The target was the acetolactate synthase small subunit from Bacillota.

Target sequence: MEQRHVLSVLVKNSSGVLSRVSGLFSRRGYNIDSLTVGRTEDEKISRMTIAIVGDNDTLEQVKKQLDKLEDVIKVIDLKNGNSVYRELVLIKVKADAEKRAAINEIVTIFRSKIIDVSVDTLTIELTGDESKISALIKLMEEYGVQELVRTGVTALERGDKTIRSH

Starting binder sequence: GLLITISRRLRLRNKDGNLIDIEIIPLIRLDDNGTLTTVIIIRIYDEDGNLIREFTFTEIETYRRRRRQ

Structure prediction before any mutation:
Amino acid sequence: MEQRHVLSVLVKNSSGVLSRVSGLFSRRGYNIDSLTVGRTEDEKISRMTIAIVGDNDTLEQVKKQLDKLEDVIKVIDLKNGNSVYRELVLIKVKADAEKRAAINEIVTIFRSKIIDVSVDTLTIELTGDESKISALIKLMEEYGVQELVRTGVTALERGDKTIRSH
Amino acid sequence: GLLITISRRLRLRNKDGNLIDIEIIPLIRLDDNGTLTTVIIIRIYDEDGNLIREFTFTEIETYRRRRRQ
Repeated sequence: MEQRHVLSVLVKNSSGVLSRVSGLFSRRGYNIDSLTVGRTEDEKISRMTIAIVGDNDTLEQVKKQLDKLEDVIKVIDLKNGNSVYRELVLIKVKADAEKRAAINEIVTIFRSKIIDVSVDTLTIELTGDESKISALIKLMEEYGVQELVRTGVTALERGDKTIRSH
Repeated sequence: GLLITISRRLRLRNKDGNLIDIEIIPLIRLDDNGTLTTVIIIRIYDEDGNLIREFTFTEIETYRRRRRQ
């Protein structure tokens, strides 16, 4: 059964690490939904969050291949029931004066923000999980989405455990 | 837990020129352990009242009690 899996990968902040990780995925044809990376509290170490669509066998293959890379320190599976998932999206929507009030009401219900207003557009900022972002995008499609950018998911395990404690 | 809902209905002409109704239904429950669950149901109807789209999202927030010293 194909599912979305979220892996968290601790890597050395060395030259070419992103290239090696992404090359692994492209050579093997894994279906990547997103990949994000940023420095951790240790500036020599970065953390990647990789969302993959596949079955459990695919997930295990990916974990094994990542573990083989010299620069990879740790790989964990951040399971939905035990993790927080967040992604930031910016959505530019068609919004003439007659539609702004309705759009603003939706933005408020979603607890999102209008971050730019122009004559014919509104730009909406939303941070949330996949279902919340998907719902806002689908609803804004009724107005017309001119452009959209999204960061890709980032994630942490709930509770007091850390990636290093695995 | 407490269940609260206040629905909202928005009538507008969409980007394709069609008159639609957007219904937004929040279902909010606060559990005894401090977990707040919000389910938002979104339904879009055509001008004849037929349901043409439905989608949902859920937010879960956990509020911790302060520990006594």

All structures and binding outcomes described here were computed, not measured.

The mutant combining binder changes R8D and I44V was a large loss for predicted binding. R8 had formed a salt bridge with target E105, and I44 had rested against target E142. No reliable complex emerged, so charge repulsion between D8 and E105 was only a possible cause.

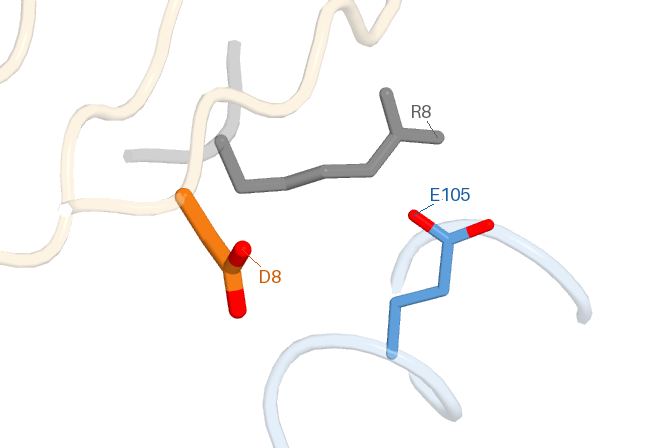
R8D near target E105, with the old side chain gray, the new one orange and target residues blue. These views use one predicted model apiece and draw its polar contacts as dashes; only those that persist from model to model count as bonds in the text.

The R8W/F55I mutant showed reduced predicted binding. W8 traded the salt bridge for contact with target I109, while I55 still met target A135, K138 and L139. The missing charge pair or the missing phenyl ring could have been responsible.

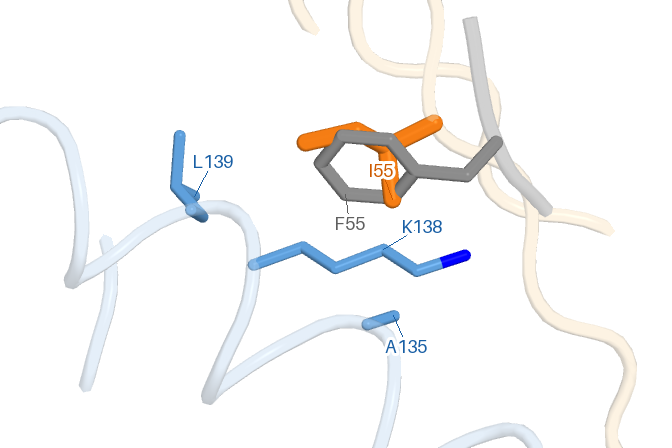
F55I beside target A135, K138 and L139.

Evaluated next, P26Q with E59D was predicted to bind more strongly than the parent sequence. Q26, in the binder's second strand, reached target I109, whereas proline had made no steady contact. D59, in the fourth strand, kept salt bridges to target R111 and K132 and also lay against R111. Relieving a strand of proline may have helped, as may the shorter acid. Both changes entered the parent sequence.

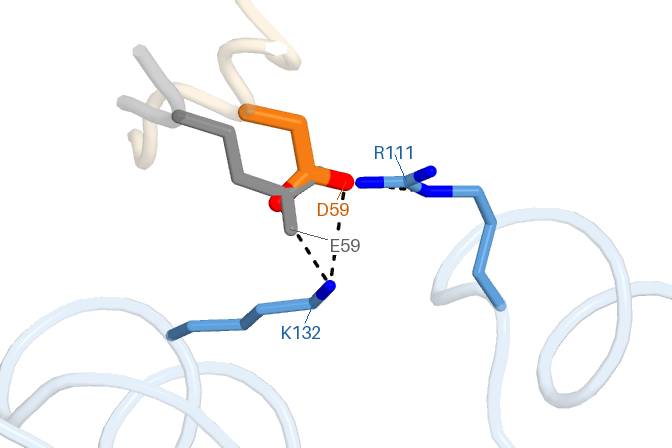
E59D beside target R111 and K132.

When L12I and E61D were applied, predicted binding persisted almost unchanged. I12 kept target Y143 but lost K99, and D61 gave up packing against target R111 while retaining the salt bridge. The surviving contacts apparently sufficed, but neither change was adopted.

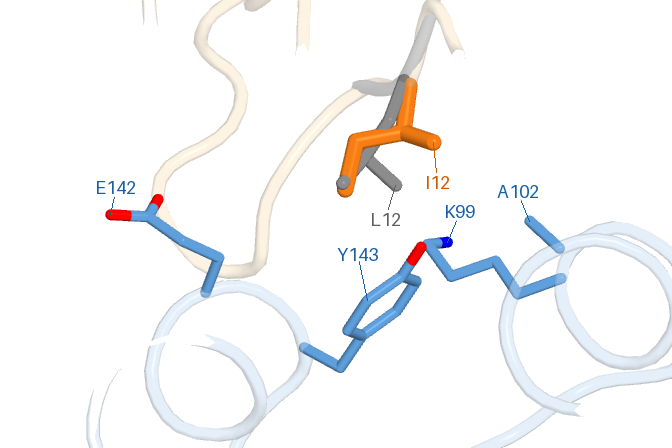
L12I among target K99, A102, E142 and Y143.

Where L10N and R53N were made, predicted affinity was roughly preserved. N10 left target I106 and only grazed E105, while N53 lost the salt bridge to target E142. The contacts did not explain this tolerance, and the parent sequence was kept.

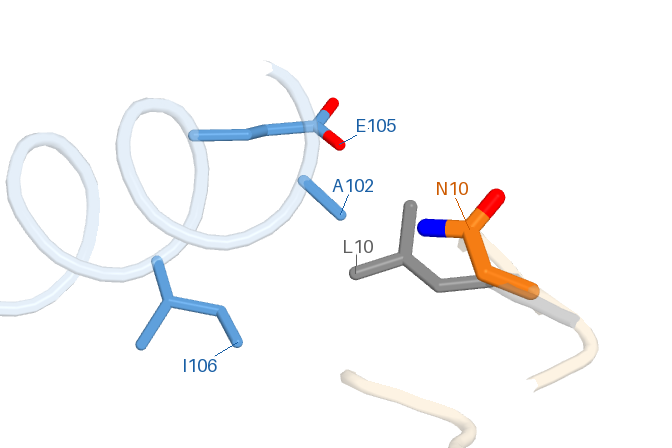
L10N near target A102, E105 and I106.

The binder was changed by K15V and R53K, and predicted binding was enhanced. In the binder's loop, V15 shed contacts with target E141 and G144 but kept Y143 and the backbone hydrogen bond to E142. K53 preserved the salt bridge to E142. The contacts offered no clear reason for the gain. Both changes were carried forward.

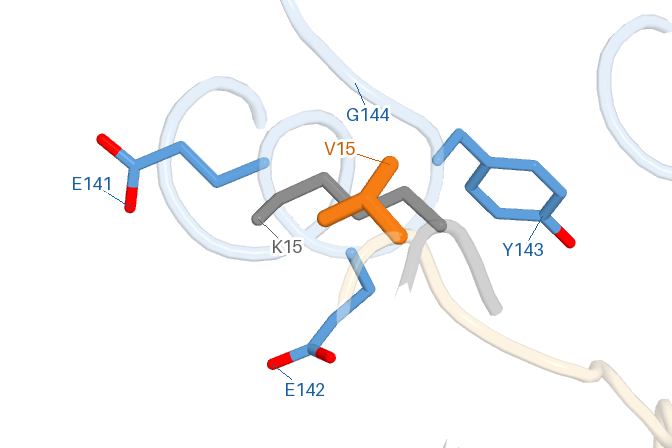
K15V beside target E141, E142, Y143 and G144.

Q26Y with D59N amounted to a large loss for predicted binding, and the parent sequence stood. Tyrosine added bulk beside target I109, and asparagine removed the charge paired with target K132. Without a dependable model of the complex, neither effect could be established.

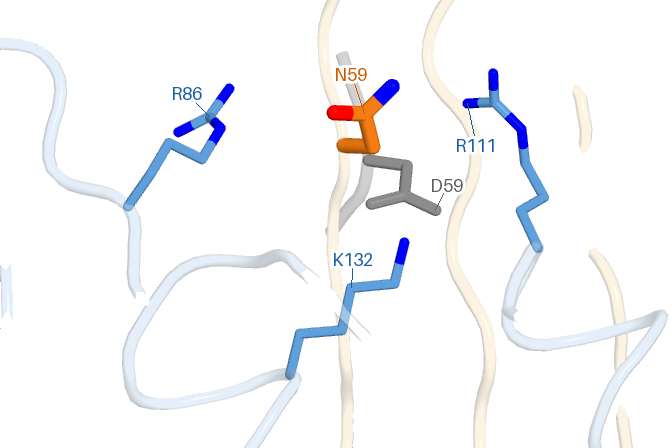
D59N, overlaid on the earlier design's pose, with target R86, R111 and K132.

The I44M/D59S mutant showed sharply reduced predicted binding. M44 added target L139 to its contact with E142, but S59 lost its hold on target K132. Binder I22 and E61 also lost packing with target Y143 and R111, respectively. A small, neutral serine may have left this basic patch poorly engaged.

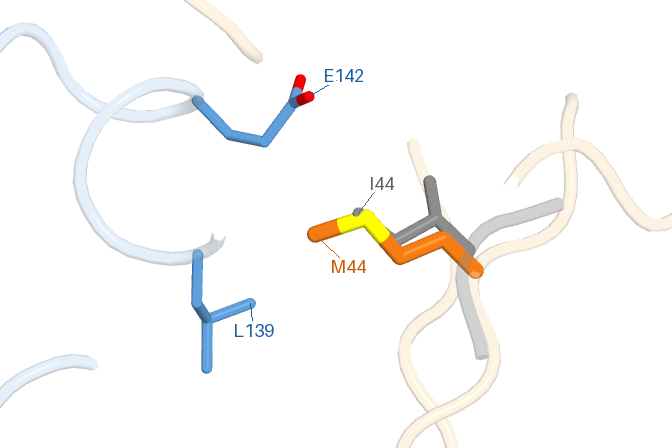
I44M beside target L139 and E142.

On evaluation, L10H with I44V was predicted to bind more weakly than the parent sequence. H10 gave up target I106 and gained a hydrogen bond to E105, while the shorter V44 no longer steadily reached target E142. The new polar contact apparently did not offset the lost packing.

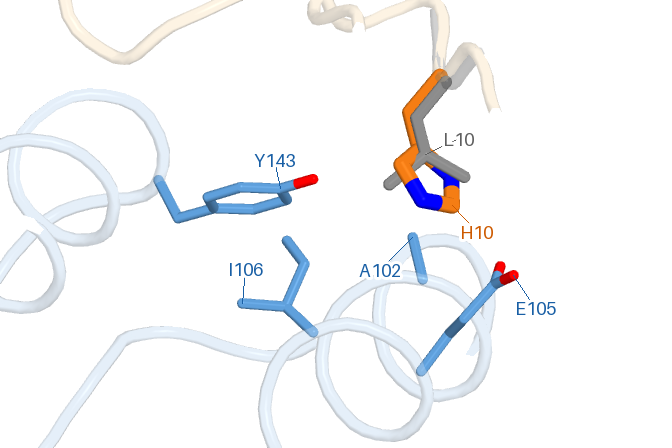
L10H among target A102, E105, I106 and Y143.

When F55P and E61L were applied, predicted binding weakened greatly. P55 still touched target A135 and K138, but L61 lost the salt bridge to target R111 and scarcely reached it. Proline lacks a backbone hydrogen-bond donor, so it may also have disturbed the fourth strand.

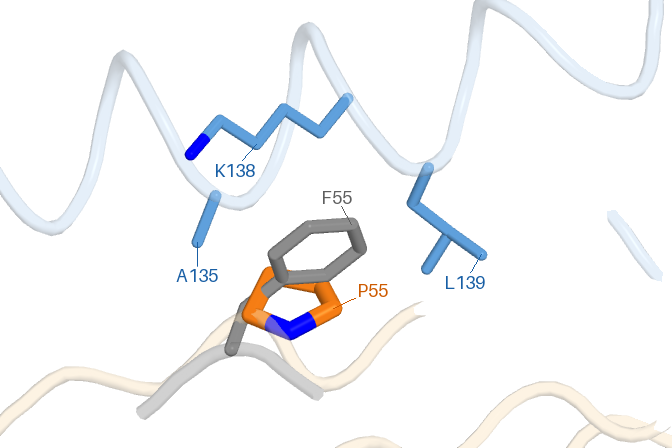
F55P beside target A135, K138 and L139.

Where L10V and I42M were made, predicted affinity fell steeply. V10 lost target I106 and only brushed A102. M42, in the third strand, kept target F110 but exchanged L139 for A135, and several contacts elsewhere disappeared. The earlier tolerance of L10N cast suspicion on I42M, though neither change was isolated.

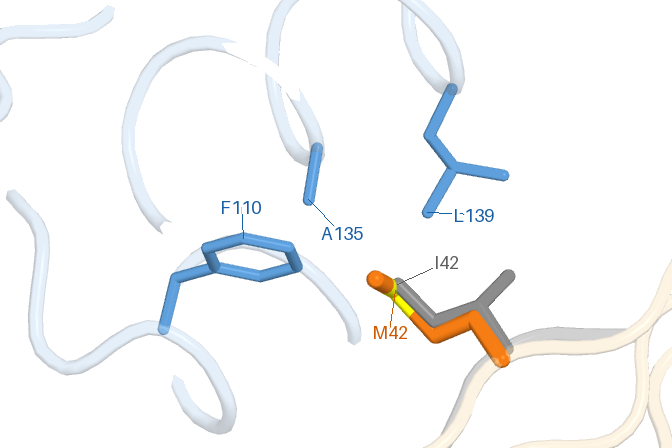
I42M among target F110, A135 and L139.

The binder was changed by I20V and D59Y, with little net effect on predicted binding. V20 largely withdrew from target E142. Y59 lost the salt bridge but lay against target R111 and K132 and hydrogen-bonded to the backbone of I109 and F110, which plausibly substituted for the charge. Neither change was retained.

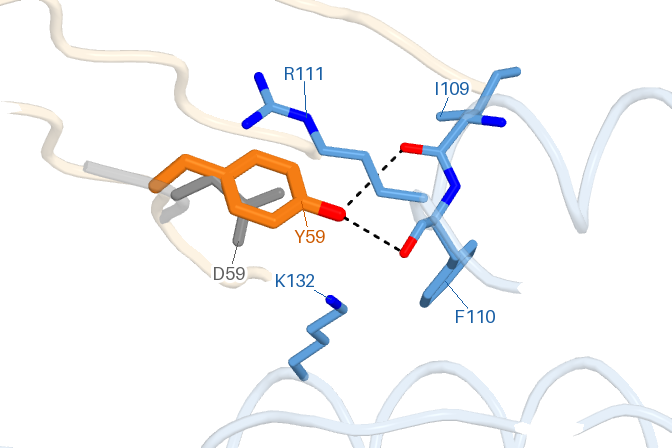
D59Y among target I109, F110, R111 and K132.

L12F with V15A was a loss for predicted binding. F12 met the same target residues as leucine: K99, E142 and Y143. A15 kept its backbone hydrogen bond, but both it and binder I22 lost target Y143, suggesting that packing around this ring mattered.

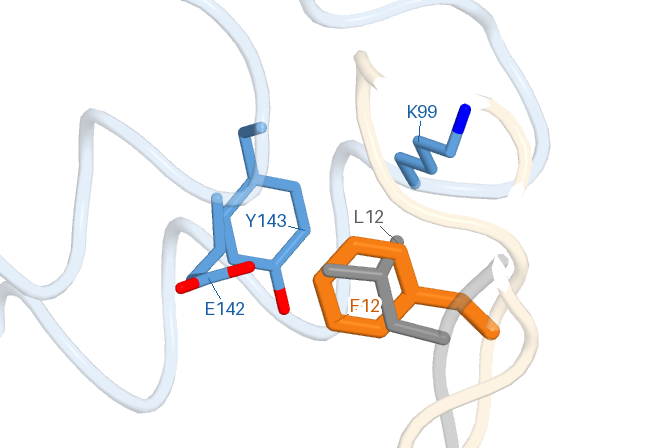
L12F beside target K99, E142 and Y143.

The N14R/E61D mutant showed much weaker predicted binding and yielded no trustworthy complex. N14 had hydrogen-bonded to target E142, and E61 had paired with target R111. Because E61D had been tolerated earlier, N14R was the likelier cause, perhaps because arginine was too long for the site despite its complementary charge.

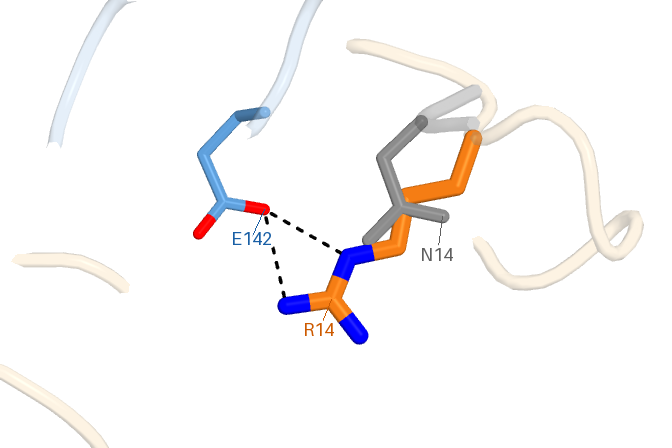
N14R beside target E142.

Evaluated together, R8L and F57V gave a binder predicted to bind more weakly than the parent sequence. L8 touched target E105 and I109 but could form no salt bridge. V57 retained only target K132, losing the F110, S131 and A135 contacts of the larger ring. Either loss could have contributed.

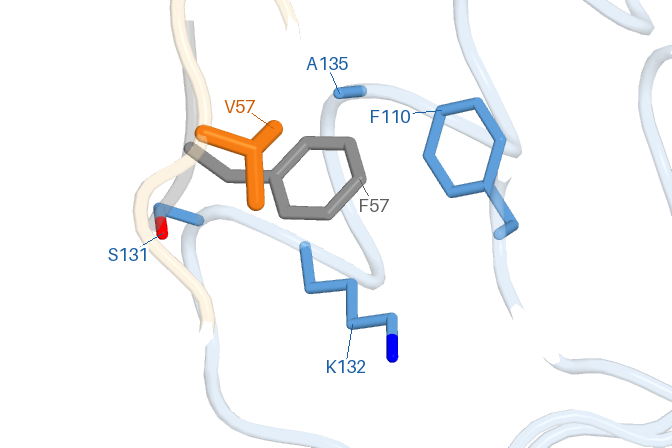
F57V among target F110, S131, K132 and A135.

When F57R and D59E were applied, predicted binding weakened severely, and the binder could not be placed reliably. Glutamate at position 59 had formed salt bridges in the starting design. The more probable problem was R57, which put a positive charge at a largely nonpolar site beside target K132.

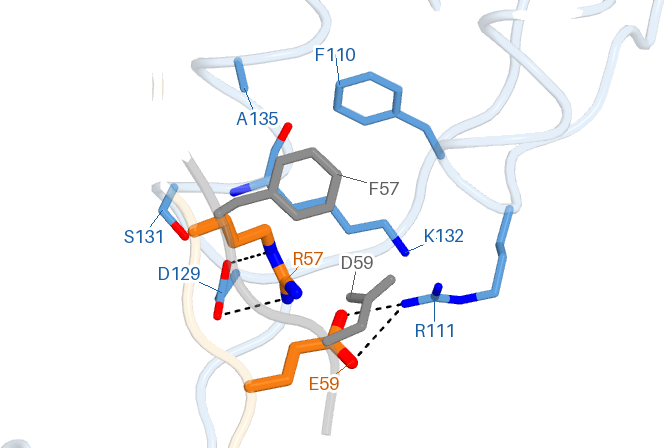
F57R and D59E among target F110, R111, D129, S131, K132 and A135.

Where L2R and E61D were made, predicted affinity climbed. Neither leucine nor arginine at position 2 steadily touched the target. D61 kept the salt bridge to target R111 with less packing, and binder D59 lost packing against target K132. These contacts did not account for the gain. Both changes were carried forward.

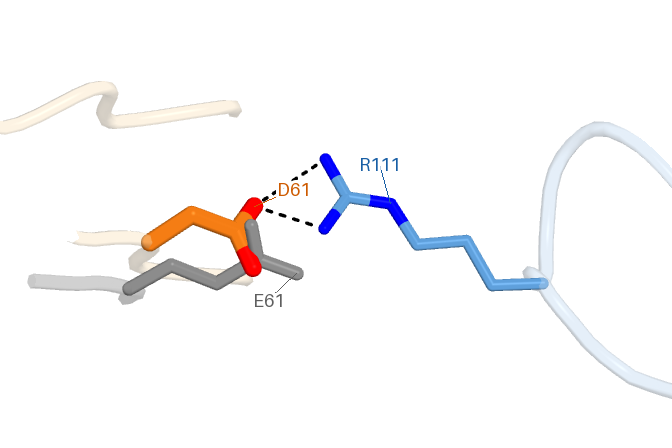
E61D beside target R111.

The best design carried L2R, K15V, P26Q, R53K, E59D and E61D. It was predicted to bind far better than the starting design, with a confidently modelled interface.

Final binder sequence: GRLITISRRLRLRNVDGNLIDIEIIQLIRLDDNGTLTTVIIIRIYDEDGNLIKEFTFTDIDTYRRRRRQ

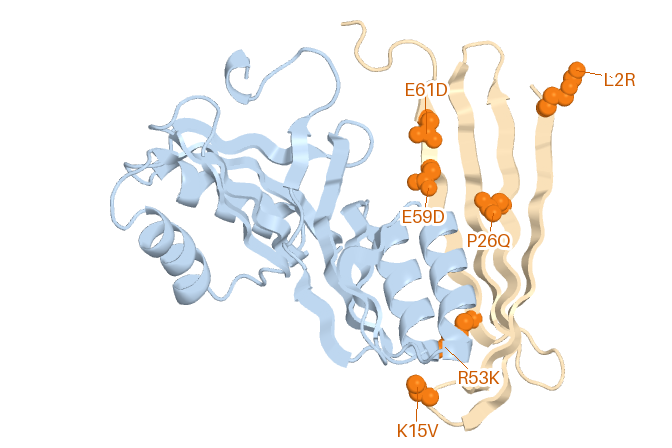
The final complex, with the target pale blue, the binder pale orange and side chains that differ from the start as orange spheres.

Overall, the predictions favored a four-stranded binder laying nonpolar side chains across the target's helices, although paired changes left individual contributions uncertain. Binder F55 and F57 supplied rings against target K138, A135 and F110, I42 met target F110 and L139, and I44 met target E142. Binder L12, V15 and I22 surrounded target Y143, while I24, Q26 and I40 covered target I109.

Around this core, the favored designs matched the target's charges, with binder R8 opposite E105, K53 opposite E142, and aspartates at 59 and 61 facing R111 and K132. Binder N14 and the backbone of V15 hydrogen-bonded to target E142. There was some latitude, since mutants containing Y59 with V20, or N10 with N53, held level.

The predictions disfavored mutants that removed the charge at binder position 8 or 61, placed a small neutral residue at 59, replaced either phenylalanine, altered I42 or I44, lengthened N14 to arginine, or put proline in the fourth strand.